# Editing a nanobody against a cupin domain protein

The target was an (S)-ureidoglycine aminohydrolase cupin domain-containing protein from Gammaproteobacteria: MKLVETQDVNAYEPPAHFGVSCVKIQGEETGLTKFWQGLSTFEADGGADWQYGAGTFGAETEKTYFVVEGEITVENEAGEQFVAGPQASISMLPNEKRKMWVSGGSKAVVLVTITAPNA

The starting binder was a 118-residue nanobody: EVQLVESGGRLVRTGGSLRLSCAASGSTWSIDASGWFRQAPGKEREVVALIDLIEGHTWHADFVKGRFTISRDNAKNTVYLQMNSLKPEDTAVYYCAAQLAGGKDYYWGQGTQVTVSS

Predicted structure:
Amino acid sequence: MKLVETQDVNAYEPPAHFGVSCVKIQGEETGLTKFWQGLSTFEADGGADWQYGAGTFGAETEKTYFVVEGEITVENEAGEQFVAGPQASISMLPNEKRKMWVSGGSKAVVLVTITAPNA
Amino acid sequence: EVQLVESGGRLVRTGGSLRLSCAASGSTWSIDASGWFRQAPGKEREVVALIDLIEGHTWHADFVKGRFTISRDNAKNTVYLQMNSLKPEDTAVYYCAAQLAGGKDYYWGQGTQVTVSS
Repeated sequence: MKLVETQDVNAYEPPAHFGVSCVKIQGEETGLTKFWQGLSTFEADGGADWQYGAGTFGAETEKTYFVVEGEITVENEAGEQFVAGPQASISMLPNEKRKMWVSGGSKAVVLVTITAPNA
Repeated sequence: EVQLVESGGRLVRTGGSLRLSCAASGSTWSIDASGWFRQAPGKEREVVALIDLIEGHTWHADFVKGRFTISRDNAKNTVYLQMNSLKPEDTAVYYCAAQLAGGKDYYWGQGTQVTVSS
């Protein structure tokens, strides 16, 4: 059992993301083997360009966003858009290429949970 | 547009340790996965370890499990392979590879030679 305070974790900005500060709070470093958890704080103009999809390393992962604060929009490859505000959750399934952006006019805070790759 | 440069390969004794580095330059903003592959003379190139640079997931081949560890330094656009408990069968040219966001193809470095003596 390991407690992590987010202020004690160094932030990073993932590739193809913009206007965001991410902290990985639970995962391999804390002894998890099947999934891990991060907290992403997006500026009002923040987002992430296309992620994953068939043929990528992360293609077989399952991922969720849970919105803690603000509003985001997630778009899949088919052009469908899902708008999520506080306490909403969005699932991203294997092989689903997707992008997202902040859409509520203010910052957004998103809890990210994603499976570990079983490759 | 992406250039990958491996470094750190050298001759080491059985049981020794070595750390390889892969520095990325050019259009690196969208590199979302990286990894290490190796190729011994007369053998096919094989995957050693992979890292998802978005969320930090790592994967290691069974033949290196517990001995090699892939890691990253995002500030330096650099991915590492820490190799411990080296064996003669680890002798190979080690290649760094990277994927761009949304793409499926790997970009490759020129390789770095690792030689493990008996």

The target site combined strand residues, including Lys24, Trp36, Val112 and Ile114, with loops around Pro15, Phe57 and Pro117. Numbering runs sequentially along each chain, not by an antibody scheme. All structures and binding effects here were computed, and none is an experimental finding.

## Round 1: H57D

Binder His57, in CDR2, had no assignable contacts because the starting design lacked a reliable pose. H57D merited a note because it impaired predicted binding. The variant also failed to settle, leaving no contacts to explain the decline.

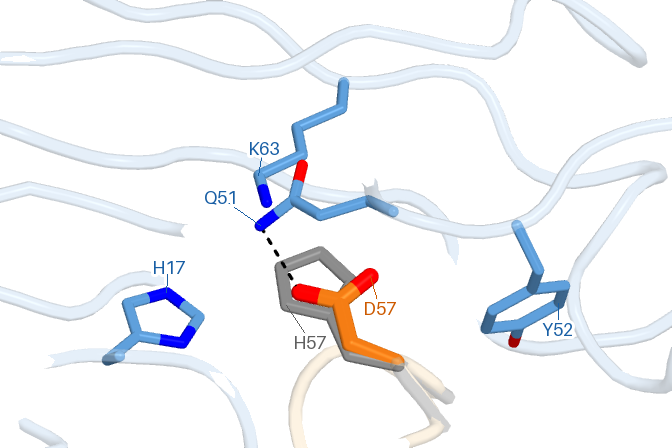
H57D, with the old binder laid onto the new pose, the old side chain gray, the new orange, and target His17, Gln51, Tyr52 and Lys63 blue. These views use one predicted model apiece and draw its polar contacts as dashes; some don't hold up in repeat predictions, and the text doesn't count them.

## Round 2: W29S, H57M and Q99L

These edits spanned CDR1, CDR2 and CDR3 of the still unplaced binder. Introducing them brought a decline in predicted binding. No dependable pose emerged, and the cause remained unclear.

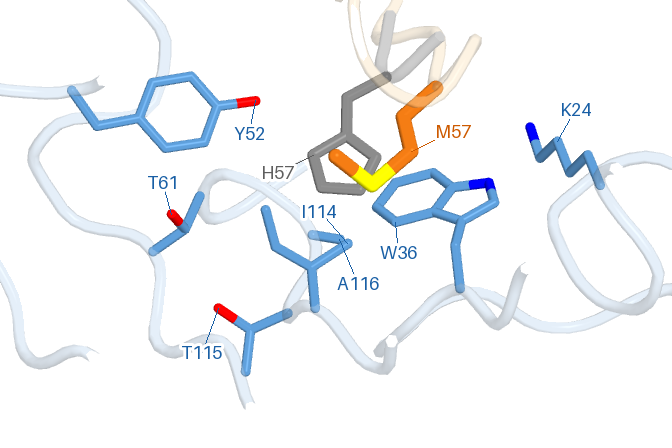
H57M with target Lys24, Trp36, Tyr52 and Ile114.

## Round 3: D32A

Binder Asp32, in CDR1, likewise had no defined partners. Set against the start, D32A was a far stronger predicted binder and became the current lead. The nanobody now adopted a clear pose, with Ala32 just grazing target Pro15. So slight a contact suggested that the benefit came from removing a carboxylate that was costly to bury.

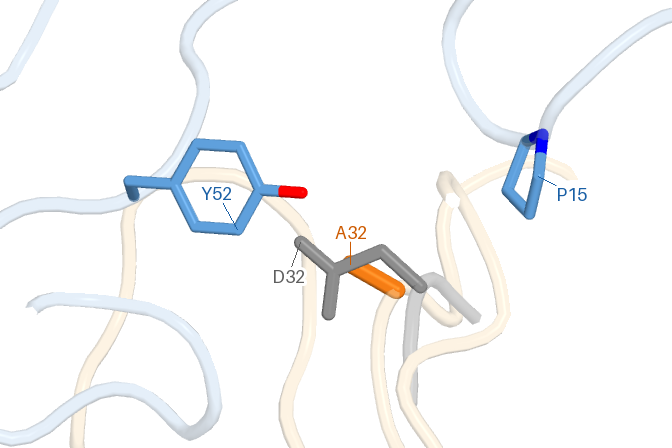
D32A with target Pro15 and Tyr52.

## Round 4: S34T, I54V and Q99L

Binder Ser34 had no persistent contact, Ile54 rested on target Pro15, and binder Gln99 hydrogen-bonded to the target backbone at Gly55 and Phe57. The combination was notable for greatly impairing predicted binding. The pose became uncertain, plausibly because leucine cannot make glutamine's side-chain hydrogen bonds, although no edit was isolated.

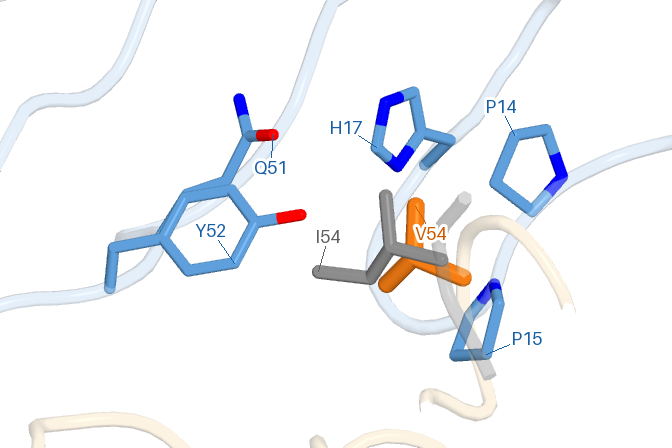
I54V, laid onto the earlier design's pose, with target Pro14, Pro15 and His17.

## Round 5: H57L

In the current lead, His57 lay against target Trp36, Ala116 and Pro117. Introducing H57L gave essentially no shift in predicted binding, and it was not kept. Leucine met target Trp36, Ile114 and Pro117, apparently exchanging one adequate packing arrangement for another.

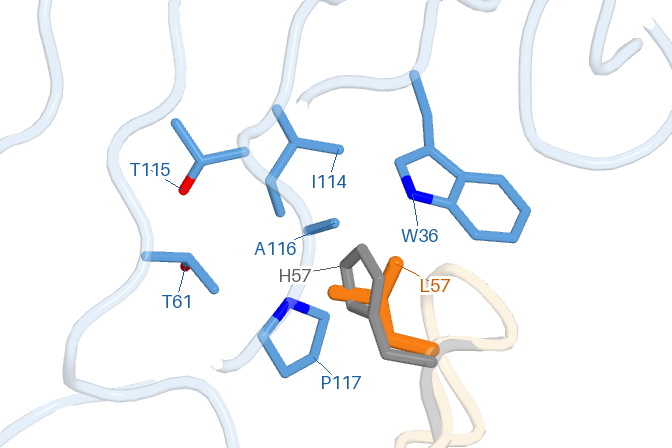
H57L with target Trp36, Ile114 and Pro117.

## Round 6: W29Y, L50D and K104T

Binder Trp29 lay along target Ala16 and His17, hydrogen-bonding to their backbone. Binder Leu50 and Lys104 touched target Phe57 and Gly55, respectively. Against the current lead, the variant was a weaker predicted binder. Those partners remained, and Tyr29 traded the bond to target His17 for bonds to Ala16 and Asp49. Placing charged Asp50 against an aromatic ring was a possible, unisolated cause.

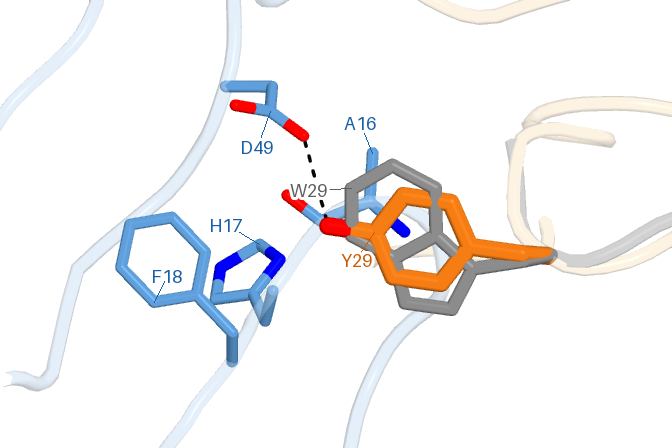
W29Y with target Ala16, His17 and Asp49.

## Round 7: I51V, D52T and L53F

In CDR2, Ile51 brushed target Phe57, Asp52 touched that ring and hydrogen-bonded to target Tyr52, and Leu53 covered target Pro15. This set drew attention because it sharply impaired predicted binding. No reliable pose remained, perhaps because reshaping consecutive residues spoiled the loop's fit.

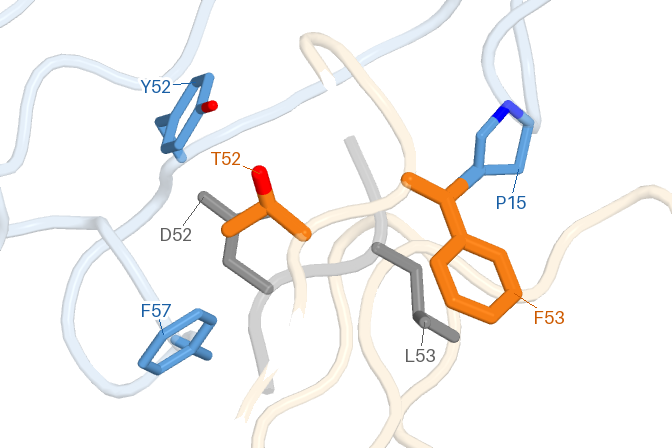
D52T and L53F with target Pro15, Tyr52 and Phe57.

## Round 8: W59K

Binder Trp59, in CDR2, contacted target Phe57 and Ala119. Introducing W59K left predicted binding about level, so the current lead stayed. Lysine kept only the Phe57 contact, suggesting that its aliphatic stem supplied enough packing.

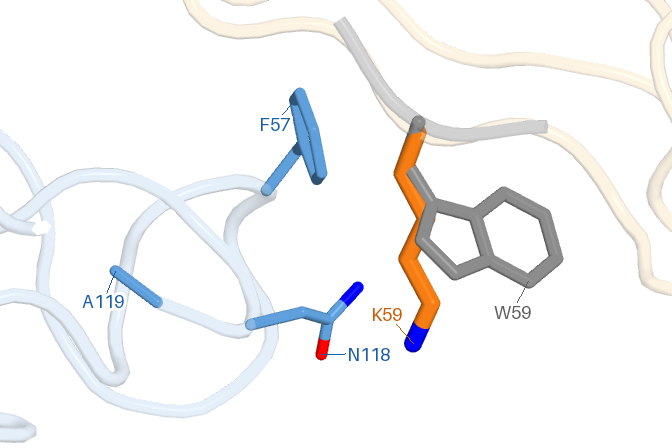
W59K with target Phe57, Asn118 and Ala119.

## Round 9: S30I, L53H and Q99Y

Binder Ser30 skimmed target Ala16, Leu53 met target Pro15, and Gln99 held the target backbone around Thr56. Compared with the current lead, the variant was a far weaker predicted binder. It could not be placed reliably. Bulky tyrosine may have disrupted the backbone bonds, or polar histidine may have suited the proline poorly.

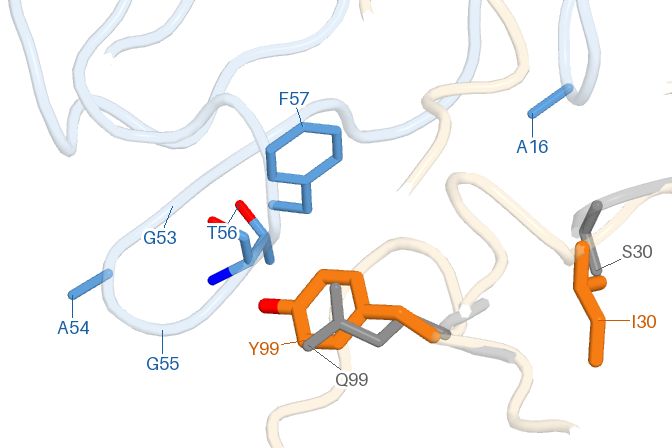
Q99Y and S30I, laid onto the earlier design's pose, with target Ala16, Gly55, Thr56 and Phe57.

## Round 10: W29F, H57T and Q99M

Binder Trp29, His57 and Gln99 engaged the target around Ala16, Trp36 and Thr56, respectively. Their replacement was worth noting because it severely impaired predicted binding. The pose was again unresolved. Losing the glutamine amide was a plausible cause, though confounded by the other edits.

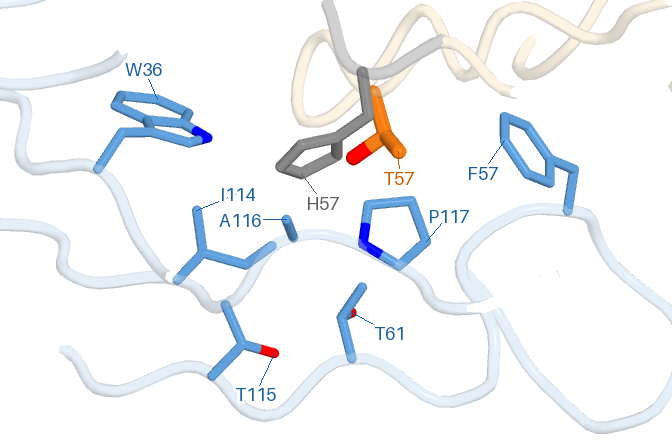
H57T, laid onto the earlier design's pose, with target Trp36, Ala116 and Pro117.

## Round 11: H57E

This edit replaced binder His57 alone, beside target Trp36, Ala116 and Pro117. Introducing H57E produced a large decline in predicted binding. Glutamate formed a salt bridge with target Lys24 but sat close to target Glu28. Repulsion and the cost of burying charge probably outweighed the new pairing.

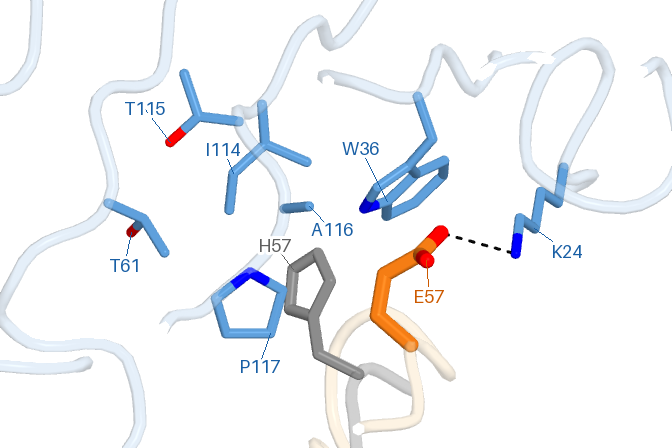
H57E with target Lys24, Trp36 and Pro117.

## Round 12: A101M

Binder Ala101, in CDR3, lightly touched target Ala16 and Trp50. Beside the current lead, A101M was a much weaker predicted binder. The defined pose disappeared, suggesting too little room for methionine.

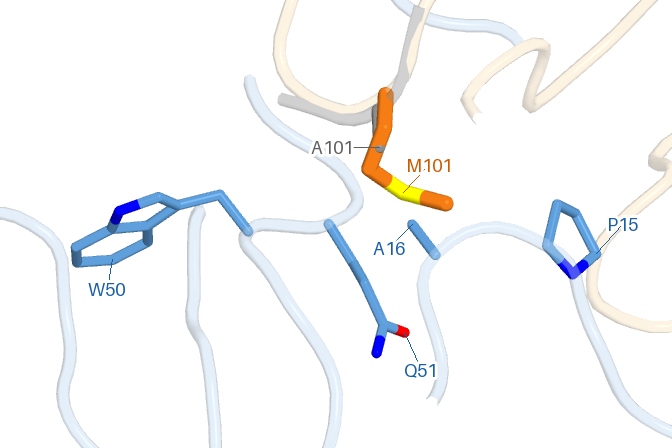
A101M with target Pro15, Ala16, Trp50 and Gln51.

## Round 13: H57Y

A larger ring replaced binder His57 against target Trp36, Ala116 and Pro117. H57Y was informative because it hardly moved predicted binding, and it was not retained. Tyrosine reached target Phe57 and Thr61 while keeping Trp36 and Pro117, so the position appeared to tolerate bulk without rewarding it.

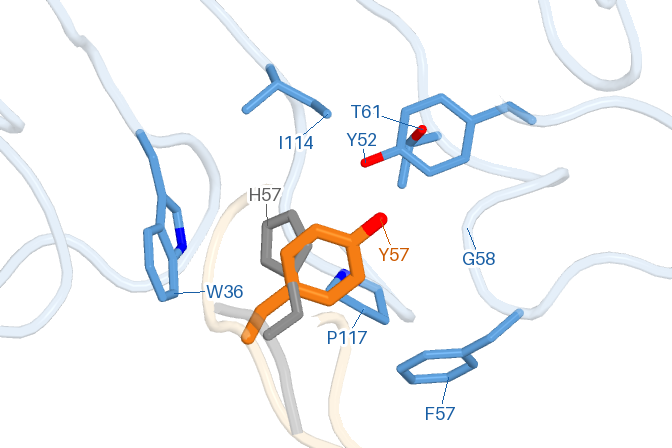
H57Y with target Trp36, Phe57, Thr61 and Pro117.

## Round 14: H57M

A flexible side chain replaced binder His57 on the same target patch around Trp36. Introducing H57M brought no appreciable shift in predicted binding, and histidine stayed. Methionine contacted target Trp36, Thr61, Ile114 and Pro117. Its tolerance hinted that the other edits caused the decline in round 2, although that background differed.

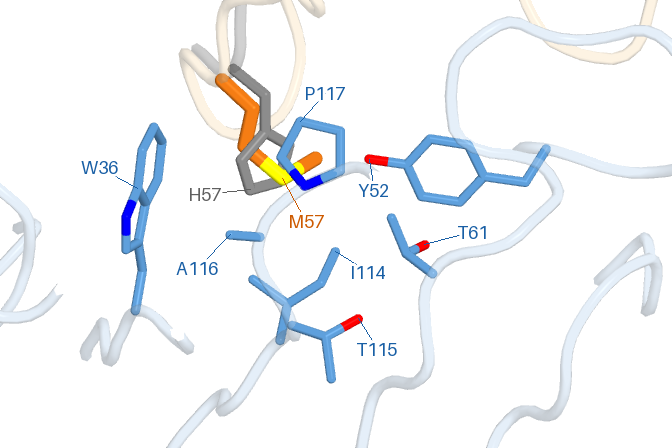
H57M with target Trp36, Thr61, Ile114 and Pro117.

## Round 15: W29Y, D52Y and E55Y

Binder Trp29 touched target Ala16 and His17, and Asp52 touched target Tyr52 and Phe57. Binder Glu55 lay on target Trp36 and Ile114 and formed a salt bridge with Lys63. Against the current lead, the variant was a far weaker predicted binder. Most contacts survived, but Tyr29 left target His17, binder Trp59 left target Phe57, and the salt bridge became a hydrogen bond. These changes did not clearly explain so large a drop.

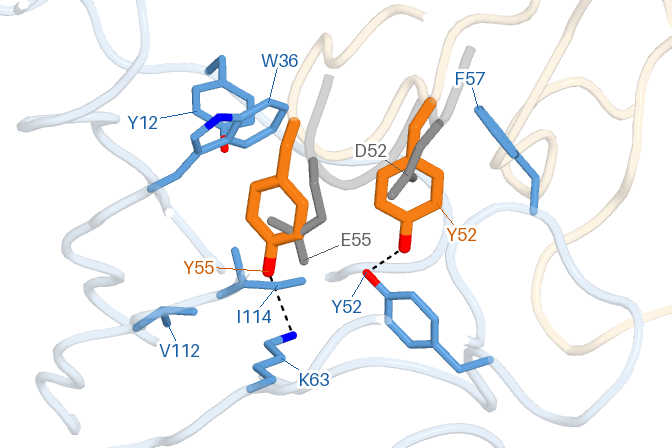
E55Y and D52Y with target Trp36, Tyr52, Phe57 and Lys63.

## Round 16: E55W

Binder Glu55, in CDR2, paired with target Lys63 while lying across Trp36 and Ile114. E55W deserved a look because it improved predicted binding, and it joined D32A in the current lead. Tryptophan gave up the salt bridge and spread over target Trp36, Gln37, Gly38, Val112 and Ile114. Its broad ring probably suited this largely nonpolar strand surface better than a carboxylate.

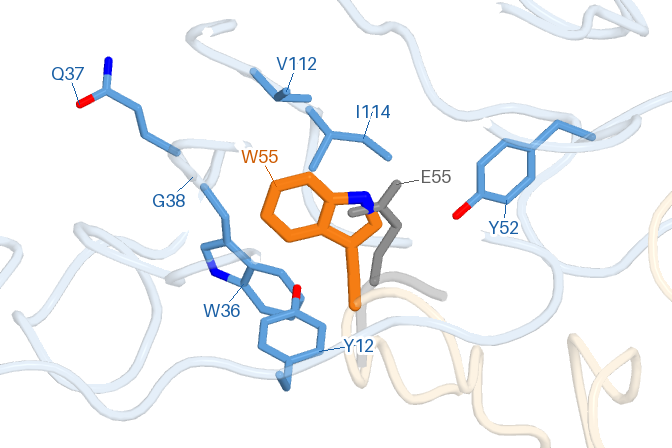
E55W with target Trp36, Gln37, Gly38, Val112 and Ile114.

## Round 17: I51F, G56E and G103E

Binder Ile51 and Gly56 in CDR2 and Gly103 in CDR3 only grazed target Phe57, Trp36 and Thr56, respectively. Introducing the edits gave an improvement in predicted binding, and all were kept. Glu56 leaned on target Tyr12, Phe51 made no lasting contact, and Glu103 still skimmed target Thr56. Binder His57 gained a hydrogen bond to target Glu28, while Asp52 lost its bond to target Tyr52. A small resettling of CDR2 may have helped, but no single edit could be credited.

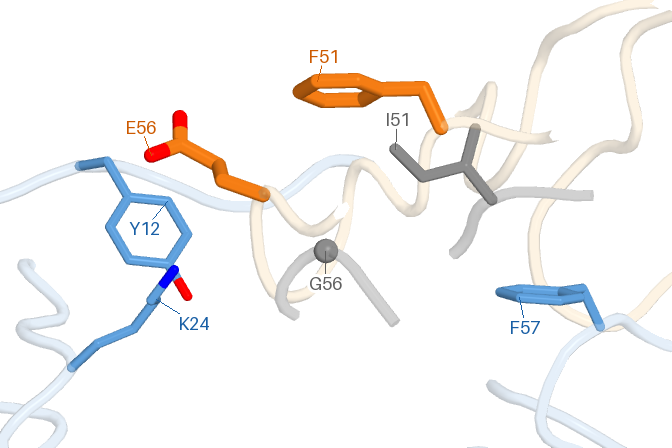
G56E and I51F with target Tyr12, Lys24 and Phe57.

## The design with D32A, I51F, E55W, G56E and G103E

The best design overall had a confidently modelled interface and far better predicted binding than the start: EVQLVESGGRLVRTGGSLRLSCAASGSTWSIAASGWFRQAPGKEREVVALFDLIWEHTWHADFVKGRFTISRDNAKNTVYLQMNSLKPEDTAVYYCAAQLAGEKDYYWGQGTQVTVSS

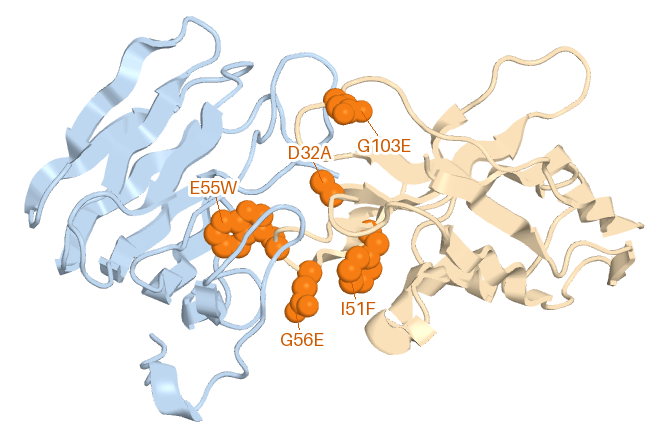
The whole final complex, with the target pale blue, the binder pale orange and side chains that differ from the start as orange spheres.

## What this target wants from a binder

The predictions favored small, uncharged alanine over aspartate at binder position 32, and tryptophan at 55 to cover the target strands. In the final model, binder Trp29, Leu53 and Ile54 covered the target's Pro15 to His17 loop, while binder Ala33, Leu50, Asp52 and Trp59 surrounded target Phe57. Binder Gln99 supplied an amide for the target backbone. Every variant replacing it fared worse, though always alongside other edits.

Binder position 57 accepted histidine, leucine, tyrosine or methionine, and 59 tolerated lysine. Phe51, Glu56 and Glu103 were favored as a group. The predictions argued against acidic residues at binder position 57, against methionine's bulk at 101 and, less certainly, against charge at 50 or replacing Asp52 and Leu53.